Reshaping a minibinder against a bacterial HD domain protein

Let's begin with a tryptophan. It sits on a helix of our target, a bacterial HD domain-containing protein, and offers a broad aromatic face in a site that mixes hydrophobic and charged side chains.

Here is the target: MITKKLIQAIKEQYALNWYGIHGIRHWGRVYANGLRLAEGTGAKVSVVKMFSIFHDSRRLNDGSDEAHGPRGAKLAEEFRGKYFELPDDEFELLIIACNQHTVLQIHTDITIQTCFDADRLDLARVGTMPDPRYLCTDLAKNSDIIAWANERSLSDYSPAIVTLWNQ

And here is our 84-residue starting minibinder: VNPWDFFWSDDYDDNDPVYEFLEFLLEYVDEIREANVSEDDLEDYIEEFVEEDHFFSFLRSLYYGLDDDEKELALEILKEFVYN

Predicted structure:
């Protein structure tokens, strides 16, 4: 799914520091958070994986950047069929998750909820502890899950999969 | 030769069982390094490791879904992360 060609194509257009607070290590932690959550929620794993690398891929700054969600979704649309494939129903979920991850607190779809929570579990990196009131899934609200995600986020831990992506 | 070349060819299948297993196994690379297992003992170690209760619960079922050649490839790739 996530190939060298796909990561290189994202990197070529990425506007910020690749290793900054919204860059590849953050994406790797969102990826790992999402895989752990999907085991319990039943979310579509392919959507969770693609969300991790596209959701912040069109950021222009490390502030609010309220339109980066739609820009990330547009990049996923441009790259679909060239650098990755998804069935139409999964692609629609990816686009919704990217578009809305900065503006909606809660969503009814379990795959979109899992994407939101995967991202929000990494909030500690920017000085904001995840608040269970703004997490969607019961699993993400679990104190052991939050503690695990916070430890990685606070240390800027780089999941081993990021080494593969940077090959 | 980088073992990951198997995943970067034009014929790469995203549903490759080895890739799926490694997505979960690589979350444990630091723990596996700290165990100080010799390269010769790694296979036996991993067979015991997947039977333990882990944070990622799919690890065991994904491992037992691999055939012998797929297990061998997964271990060769893991060695690059553990012993490189």
């Amino acid at each position: 799914m996530i190939t060298k060609k796909l990561i290189q194509a994202i990197k070529e257009q990425y506007a910020l520091n690749w290793y900054g607070i919204h860059g590849i290590r953050h994406w790797g932690r969102v990826y790992a958070n999402g895989l752990r959550l999907a085991e319990g929620t039943g979310a579509k794993v392919s959507v969770v994986k693609m969300f991790s690398i596209f959701h912040d891929s069109r950021r222009l700054n490390d502030g609010s950047d309220e339109a980066h969600g739609p820009r990330g979704a547009k990049l996923a649309e441009e790259f679909r069929g060239k650098y990755f494939e998804l069935p139409d129903d999964e692609f629609e979920l990816l686009i919704i998750a990217c578009n809305q991850h900065t503006v909606l607190q809660i969503h009814t779809d379990i795959t979109i909820q899992t994407c939101f929570d995967a991202d929000r579990l990494d909030l500690a990196r920017v000085g904001t502890m995840p608040d269970p009131r703004y997490l969607c899934t019961d699993l993400a609200k679990n104190s052991d899950i939050i503690a695990w995600a916070n430890e990685r986020s606070l240390s800027d831990y780089s999941p081993a999969i990021v080494t593969l992506w940077n090959q | 030769v980088n073992p990951w070349d198997f995943f970067w060819s034009d014929d790469y299948d995203d549903n490759d069982p080895v890739y799926e297993f490694l997505e979960f196994l690589l979350e444990y690379v630091d723990e596996i390094r700290e165990a100080n297992v010799s390269e010769d003992d790694l296979e036996d170690y991993i067979e015991e490791f997947v039977e333990e209760d882990h944070f990622f619960s799919f690890l065991r079922s994904l491992y037992y879904g691999l055939d012998d050649d797929e297990k061998e490839l997964a271990l060769e790739i893991l060695k690059e992360f553990v012993y490189n």

Every structure and every effect on binding you will meet is computed, not measured. Each candidate changes the binder, building on the best design so far, and is compared with it.

Candidate 1. We start with N2S/Y12W, both in loop regions. Binder Asn2 hydrogen-bonds to target Gln167, while Tyr12 grazes target Met1. With these changes, the binder is predicted to bind less strongly. No reliable pose emerges, so we cannot separate their effects.

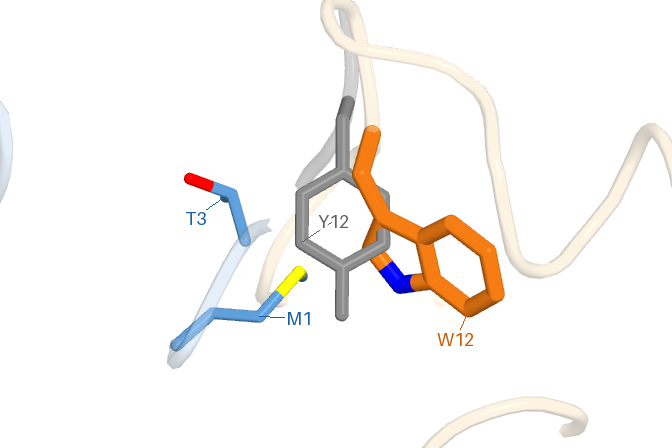
Y12W near Met1 and Thr3, with the old side chain gray, the new one orange and target residues blue. Dashes in these pictures mark polar contacts in a single prediction; a bond that most other predictions lack is treated as absent in the text.

Candidate 2. E27F replaces a helix 1 glutamate that forms a salt bridge with target Arg152. Its predicted binding underperforms the starting design. The placement is uncertain, but perhaps the ring is too bulky to compensate for the lost charge pair.

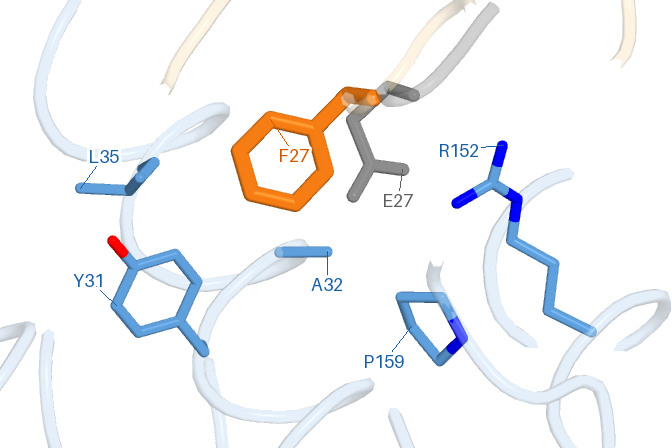
E27F with target Tyr31, Ala32, Leu35 and Arg152.

Candidate 3. Next comes D10N/F56M. In the binder's loops, Asp10 brushes target Lys5, and Phe56 rests against target Leu35, Arg36 and Trp148. The model expects diminished binding and finds no convincing arrangement. Losing either the charge or the flat ring could matter.

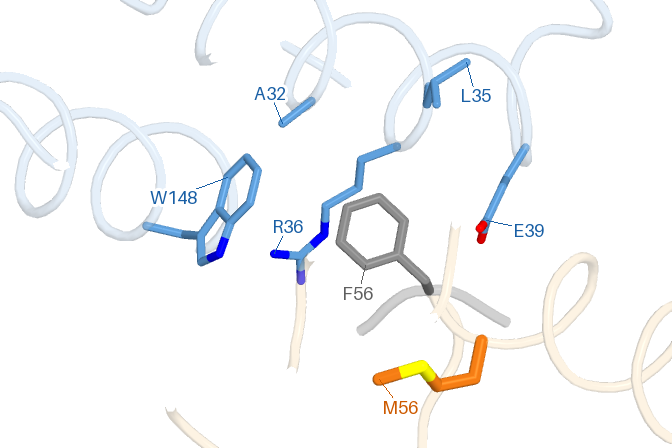
F56M with target Leu35, Arg36 and Trp148.

Candidate 4. W8R/E27A changes the loop tryptophan lying against target Thr3, Lys4 and Leu164, along with the glutamate paired with target Arg152. The model suggests affinity ends up lower. There is no dependable pose, though a positive charge near target Lys4 and a very small side chain at 27 are both plausible costs.

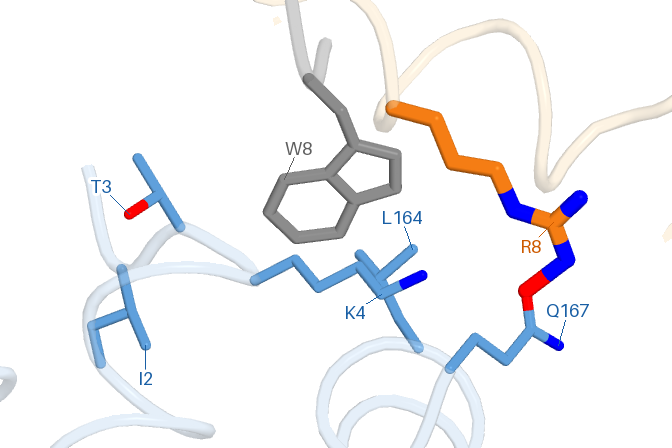
W8R with target Thr3, Lys4 and Leu164.

Candidate 5. D30L swaps a helix 1 aspartate, only just touching target Tyr157, for leucine. We get a prediction of weaker binding. With the complex unresolved, contacts offer no explanation.

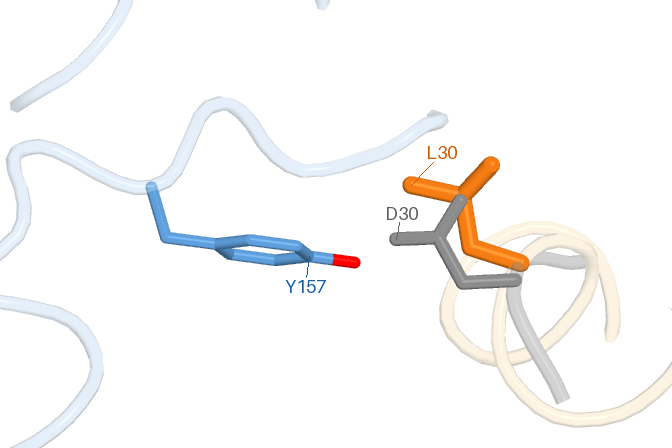
D30L beside target Tyr157.

Candidate 6. D10E lengthens the acidic side chain at the edge of target Lys5. This variant's computed binding falls short of the starting design. The charge is preserved, and without a trustworthy pose the cause stays open.

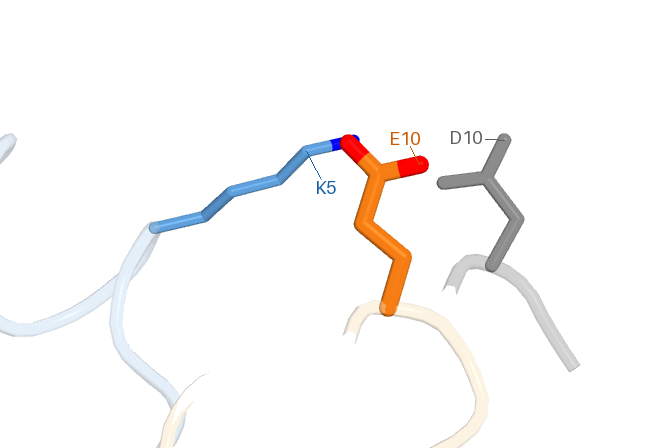
D10E near target Lys5, with the variant laid onto the earlier pose.

Candidate 7. F56L/F81Y alters two binder rings: Phe56, against target Leu35, Arg36 and Trp148, and Phe81 in helix 4, against target Ala160 and Thr163. Expected binding is reduced. The model cannot place the binder confidently, and either change might disturb the packing.

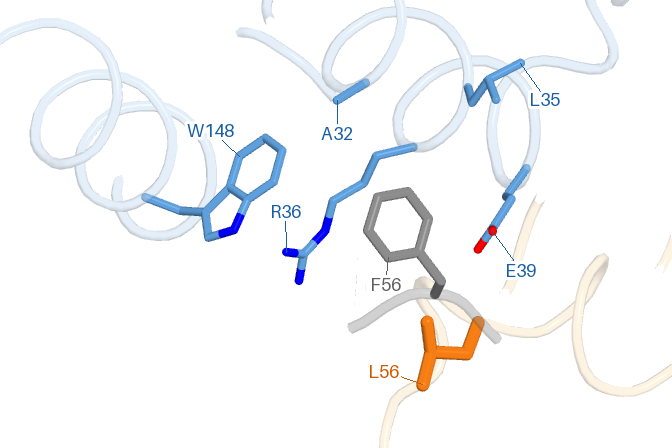
F56L with target Leu35, Arg36 and Trp148.

Candidate 8. Now consider F24N/F58N. Binder Phe24, in helix 1, contacts target Leu35 and Glu39; Phe58, in helix 3, leans on that glutamate and hydrogen-bonds to it through the backbone. Modelled affinity drops. No firm pose appears, but two small amides probably give up useful hydrophobic surface.

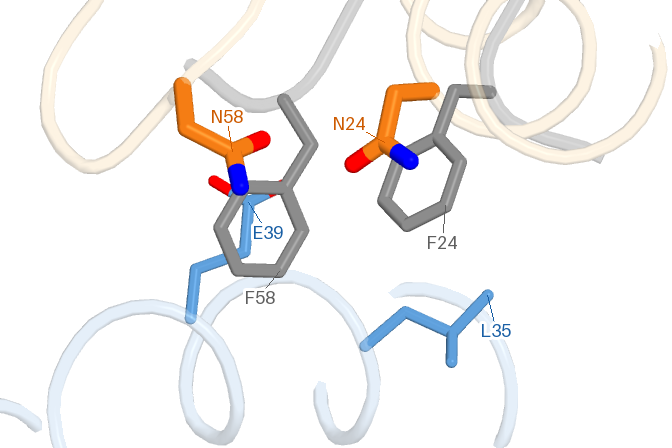
F24N/F58N with target Leu35 and Glu39.

Candidate 9. V29I adds a carbon to a helix 1 residue that skims target Ala160. The binder is predicted to hold on less tightly. Its position is again uncertain, so we have no structural reason.

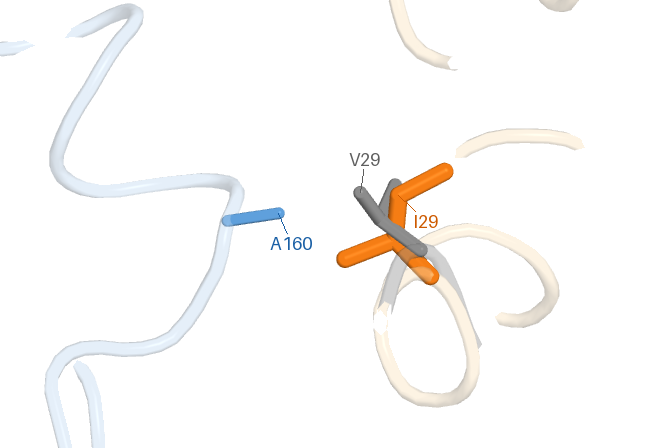
V29I beside target Ala160.

Candidate 10. W8Y/E27V revisits the tryptophan on target Thr3, Lys4 and Leu164 and the salt bridge to target Arg152. In predicted binding, this variant far outperforms the starting design, and we carry both changes forward. The pose shifts. Binder Tyr8 touches target Leu164, while Val27 nestles against target Ala32, Leu35 and Trp148 and makes a backbone hydrogen bond to Arg152. Binder Tyr28 and Asp30 gain packing on target Arg36 and Tyr157, respectively. Valine plausibly fits a small hydrophobic hollow, but neither change is tested alone.

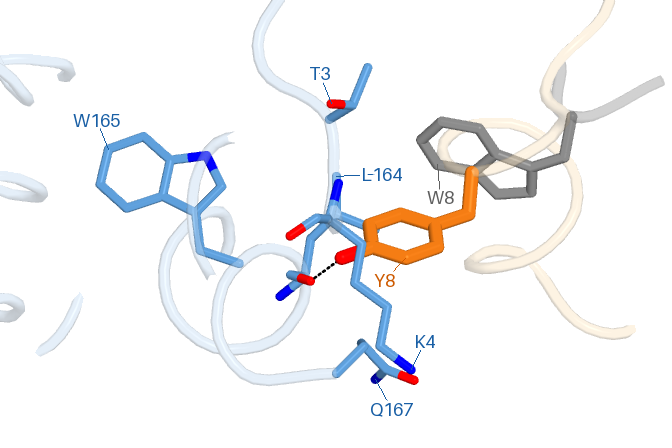
W8Y with target Thr3, Lys4 and Leu164, the old binder laid onto the new pose.

Candidate 11. F58I changes the helix 3 ring resting on target Glu39. The model expects improved binding, making this the best design so far. Ile58 touches both Ala38 and Glu39 of the target, and it and binder Ser57 gain backbone hydrogen bonds with Glu39, although binder Tyr28 loses its bond there. A more compact hydrophobic group may let the helix seat more closely.

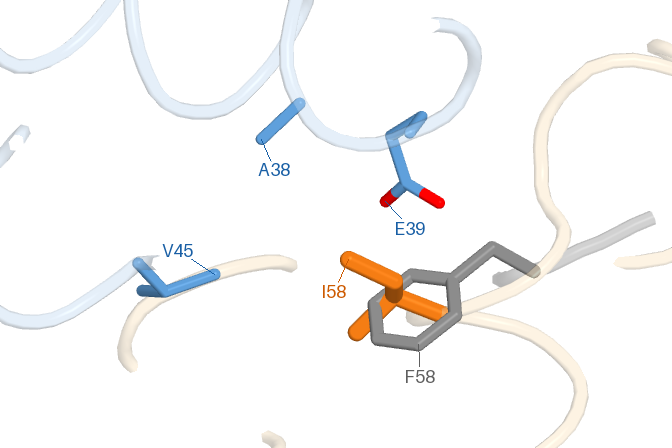
F58I with target Ala38, Glu39 and Val45.

Candidate 12. Y28Q replaces the helix 1 tyrosine lying against target Arg36. The model puts affinity much lower. Gln28 finds no lasting contact, and binder Glu31 loses its hydrogen bond to target Trp148, among other losses. Binder Phe55 and Phe56 now touch target Arg36, apparently without compensating. Arginine packs well against aromatic faces, which glutamine cannot supply.

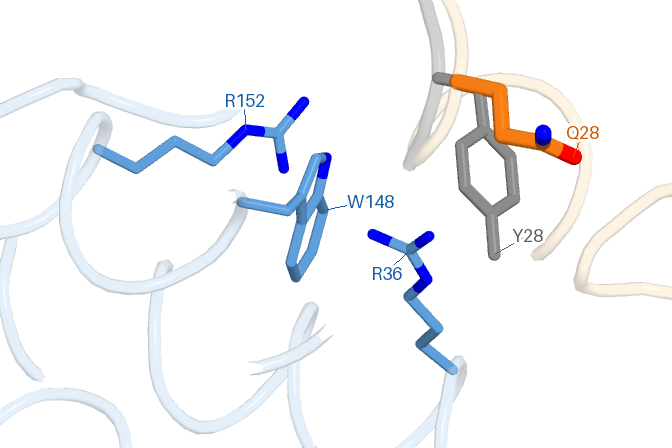
Y28Q with target Arg36, Trp148 and Arg152.

Candidate 13. V27W puts tryptophan where valine meets target Ala32, Leu35 and Trp148. The binder is predicted to bind far less strongly, and no credible pose remains. Think back to phenylalanine at this position: both results suggest too little room for a ring.

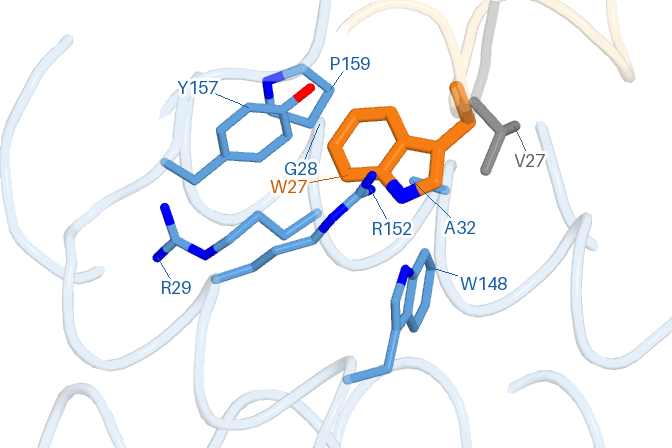
V27W with target Ala32, Trp148 and Arg152, the variant laid onto the earlier pose.

Candidate 14. Take Y8F/F81K. Binder Tyr8 now contacts target Lys4, Leu164 and Gln167 and hydrogen-bonds to the Leu164 backbone; Phe81 also touches that leucine. Computed binding trails the best design so far. Phe8 keeps target Leu164 and Gln167 but lacks the hydroxyl, and Lys81 merely grazes target Ala160. The lost bond, the lost hydrophobic cover, or both could be responsible.

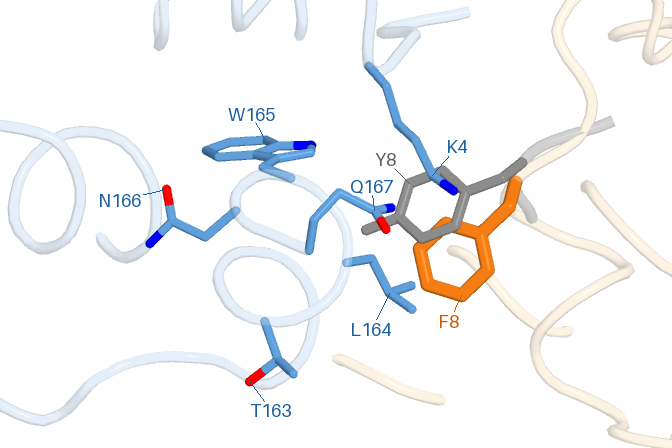
Y8F with target Lys4, Leu164 and Gln167.

Candidate 15. Y19F removes the hydroxyl from a helix 1 tyrosine that lightly touches target Met1 and Ile2. Expected binding improves, and we keep the change. Phe19 packs against target Leu164, while binder Tyr8 lets go of that leucine and of target Gln167. A wholly nonpolar ring may be the better partner for this hydrophobic spot.

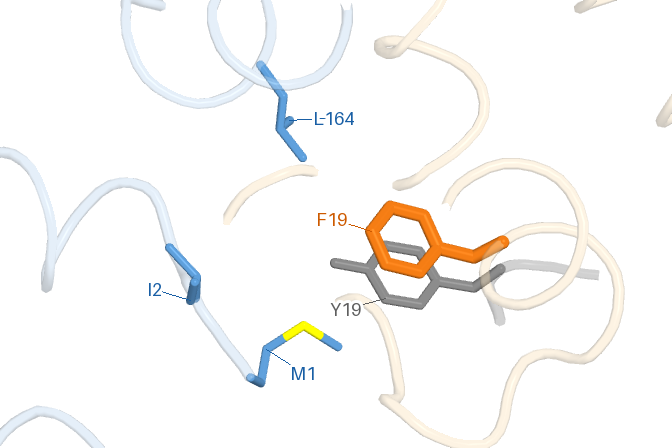
Y19F with target Met1, Ile2 and Leu164.

Candidate 16. S9N/F56L changes two loop residues: Ser9 hydrogen-bonds to target Gln167, and Phe56 by now only brushes target Glu39. The model leaves affinity about where it was, so neither change is kept. Asn9 has no stable partner, Leu56 remains peripheral, and binder Phe19 picks up target Met1, perhaps offsetting the lost bond.

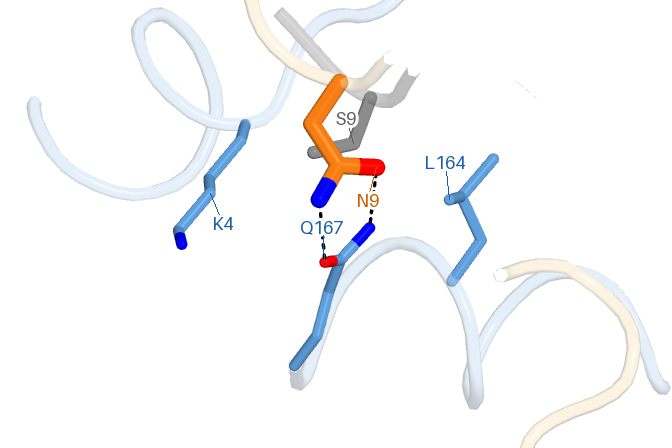
S9N with target Lys4, Leu164 and Gln167.

Candidate 17. F56L alone replaces that same ring at the margin of target Glu39. The prediction is weaker binding. Leu56 is just as marginal, yet binder Trp4 loses its contacts with target Ala160, Ile161 and Thr163, while Tyr8 regains target Leu164. The effect may be indirect; local contacts explain neither the decline nor its absence when S9N is included.

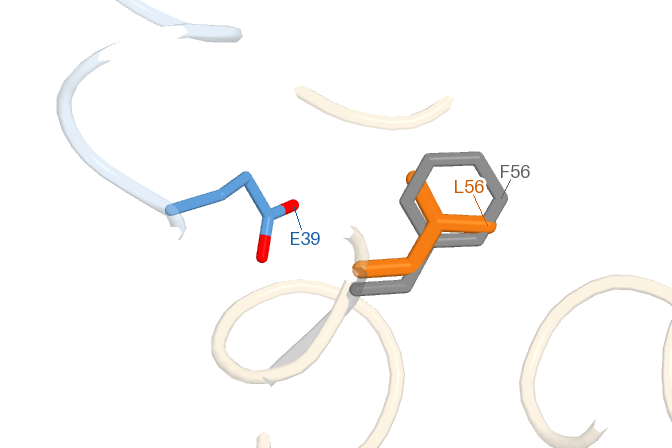
F56L beside target Glu39.

The best design overall is therefore candidate 15, carrying W8Y/Y19F/E27V/F58I. It has a confidently modelled interface and far better predicted binding than our start.

Its sequence is: VNPWDFFYSDDYDDNDPVFEFLEFLLVYVDEIREANVSEDDLEDYIEEFVEEDHFFSILRSLYYGLDDDEKELALEILKEFVYN

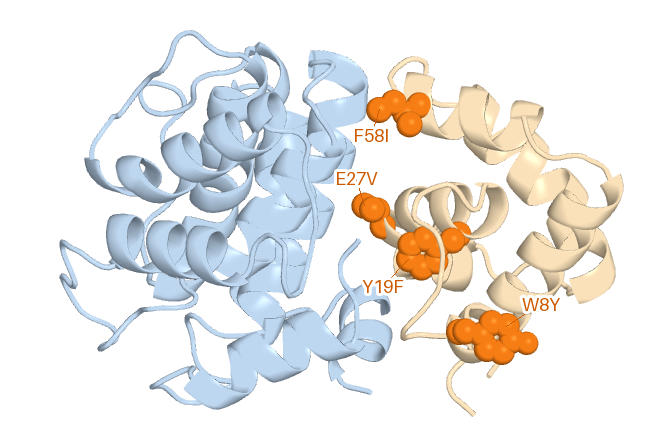
The final complex, target pale blue and binder pale orange, with side chains that differ from the start as orange spheres.

So what does this target want? The predictions favor an interface centred on binder helix 1: a compact hydrophobic residue at 27 against target Ala32, Leu35 and Trp148, and an aromatic at 28 against target Arg36. They favor phenylalanine at 19 on target Leu164, and isoleucine at 58, where the backbone of helix 3 engages target Glu39.

The final model also shows supporting contacts, though these are not tested individually. Binder Trp4 covers target Ile161, Thr163 and Leu164, and binder Phe24 meets target Leu35 and Val45. Binder Glu23 pairs with target Tyr31 and Lys49, and binder Glu31 with target Trp148 and Arg152.

Above all, the predictions argue against a bulky ring at 27 and against trading the ring at 28 for glutamine. More tentatively, they favor keeping Tyr8, Phe56 and Phe81, even where their direct contacts look modest.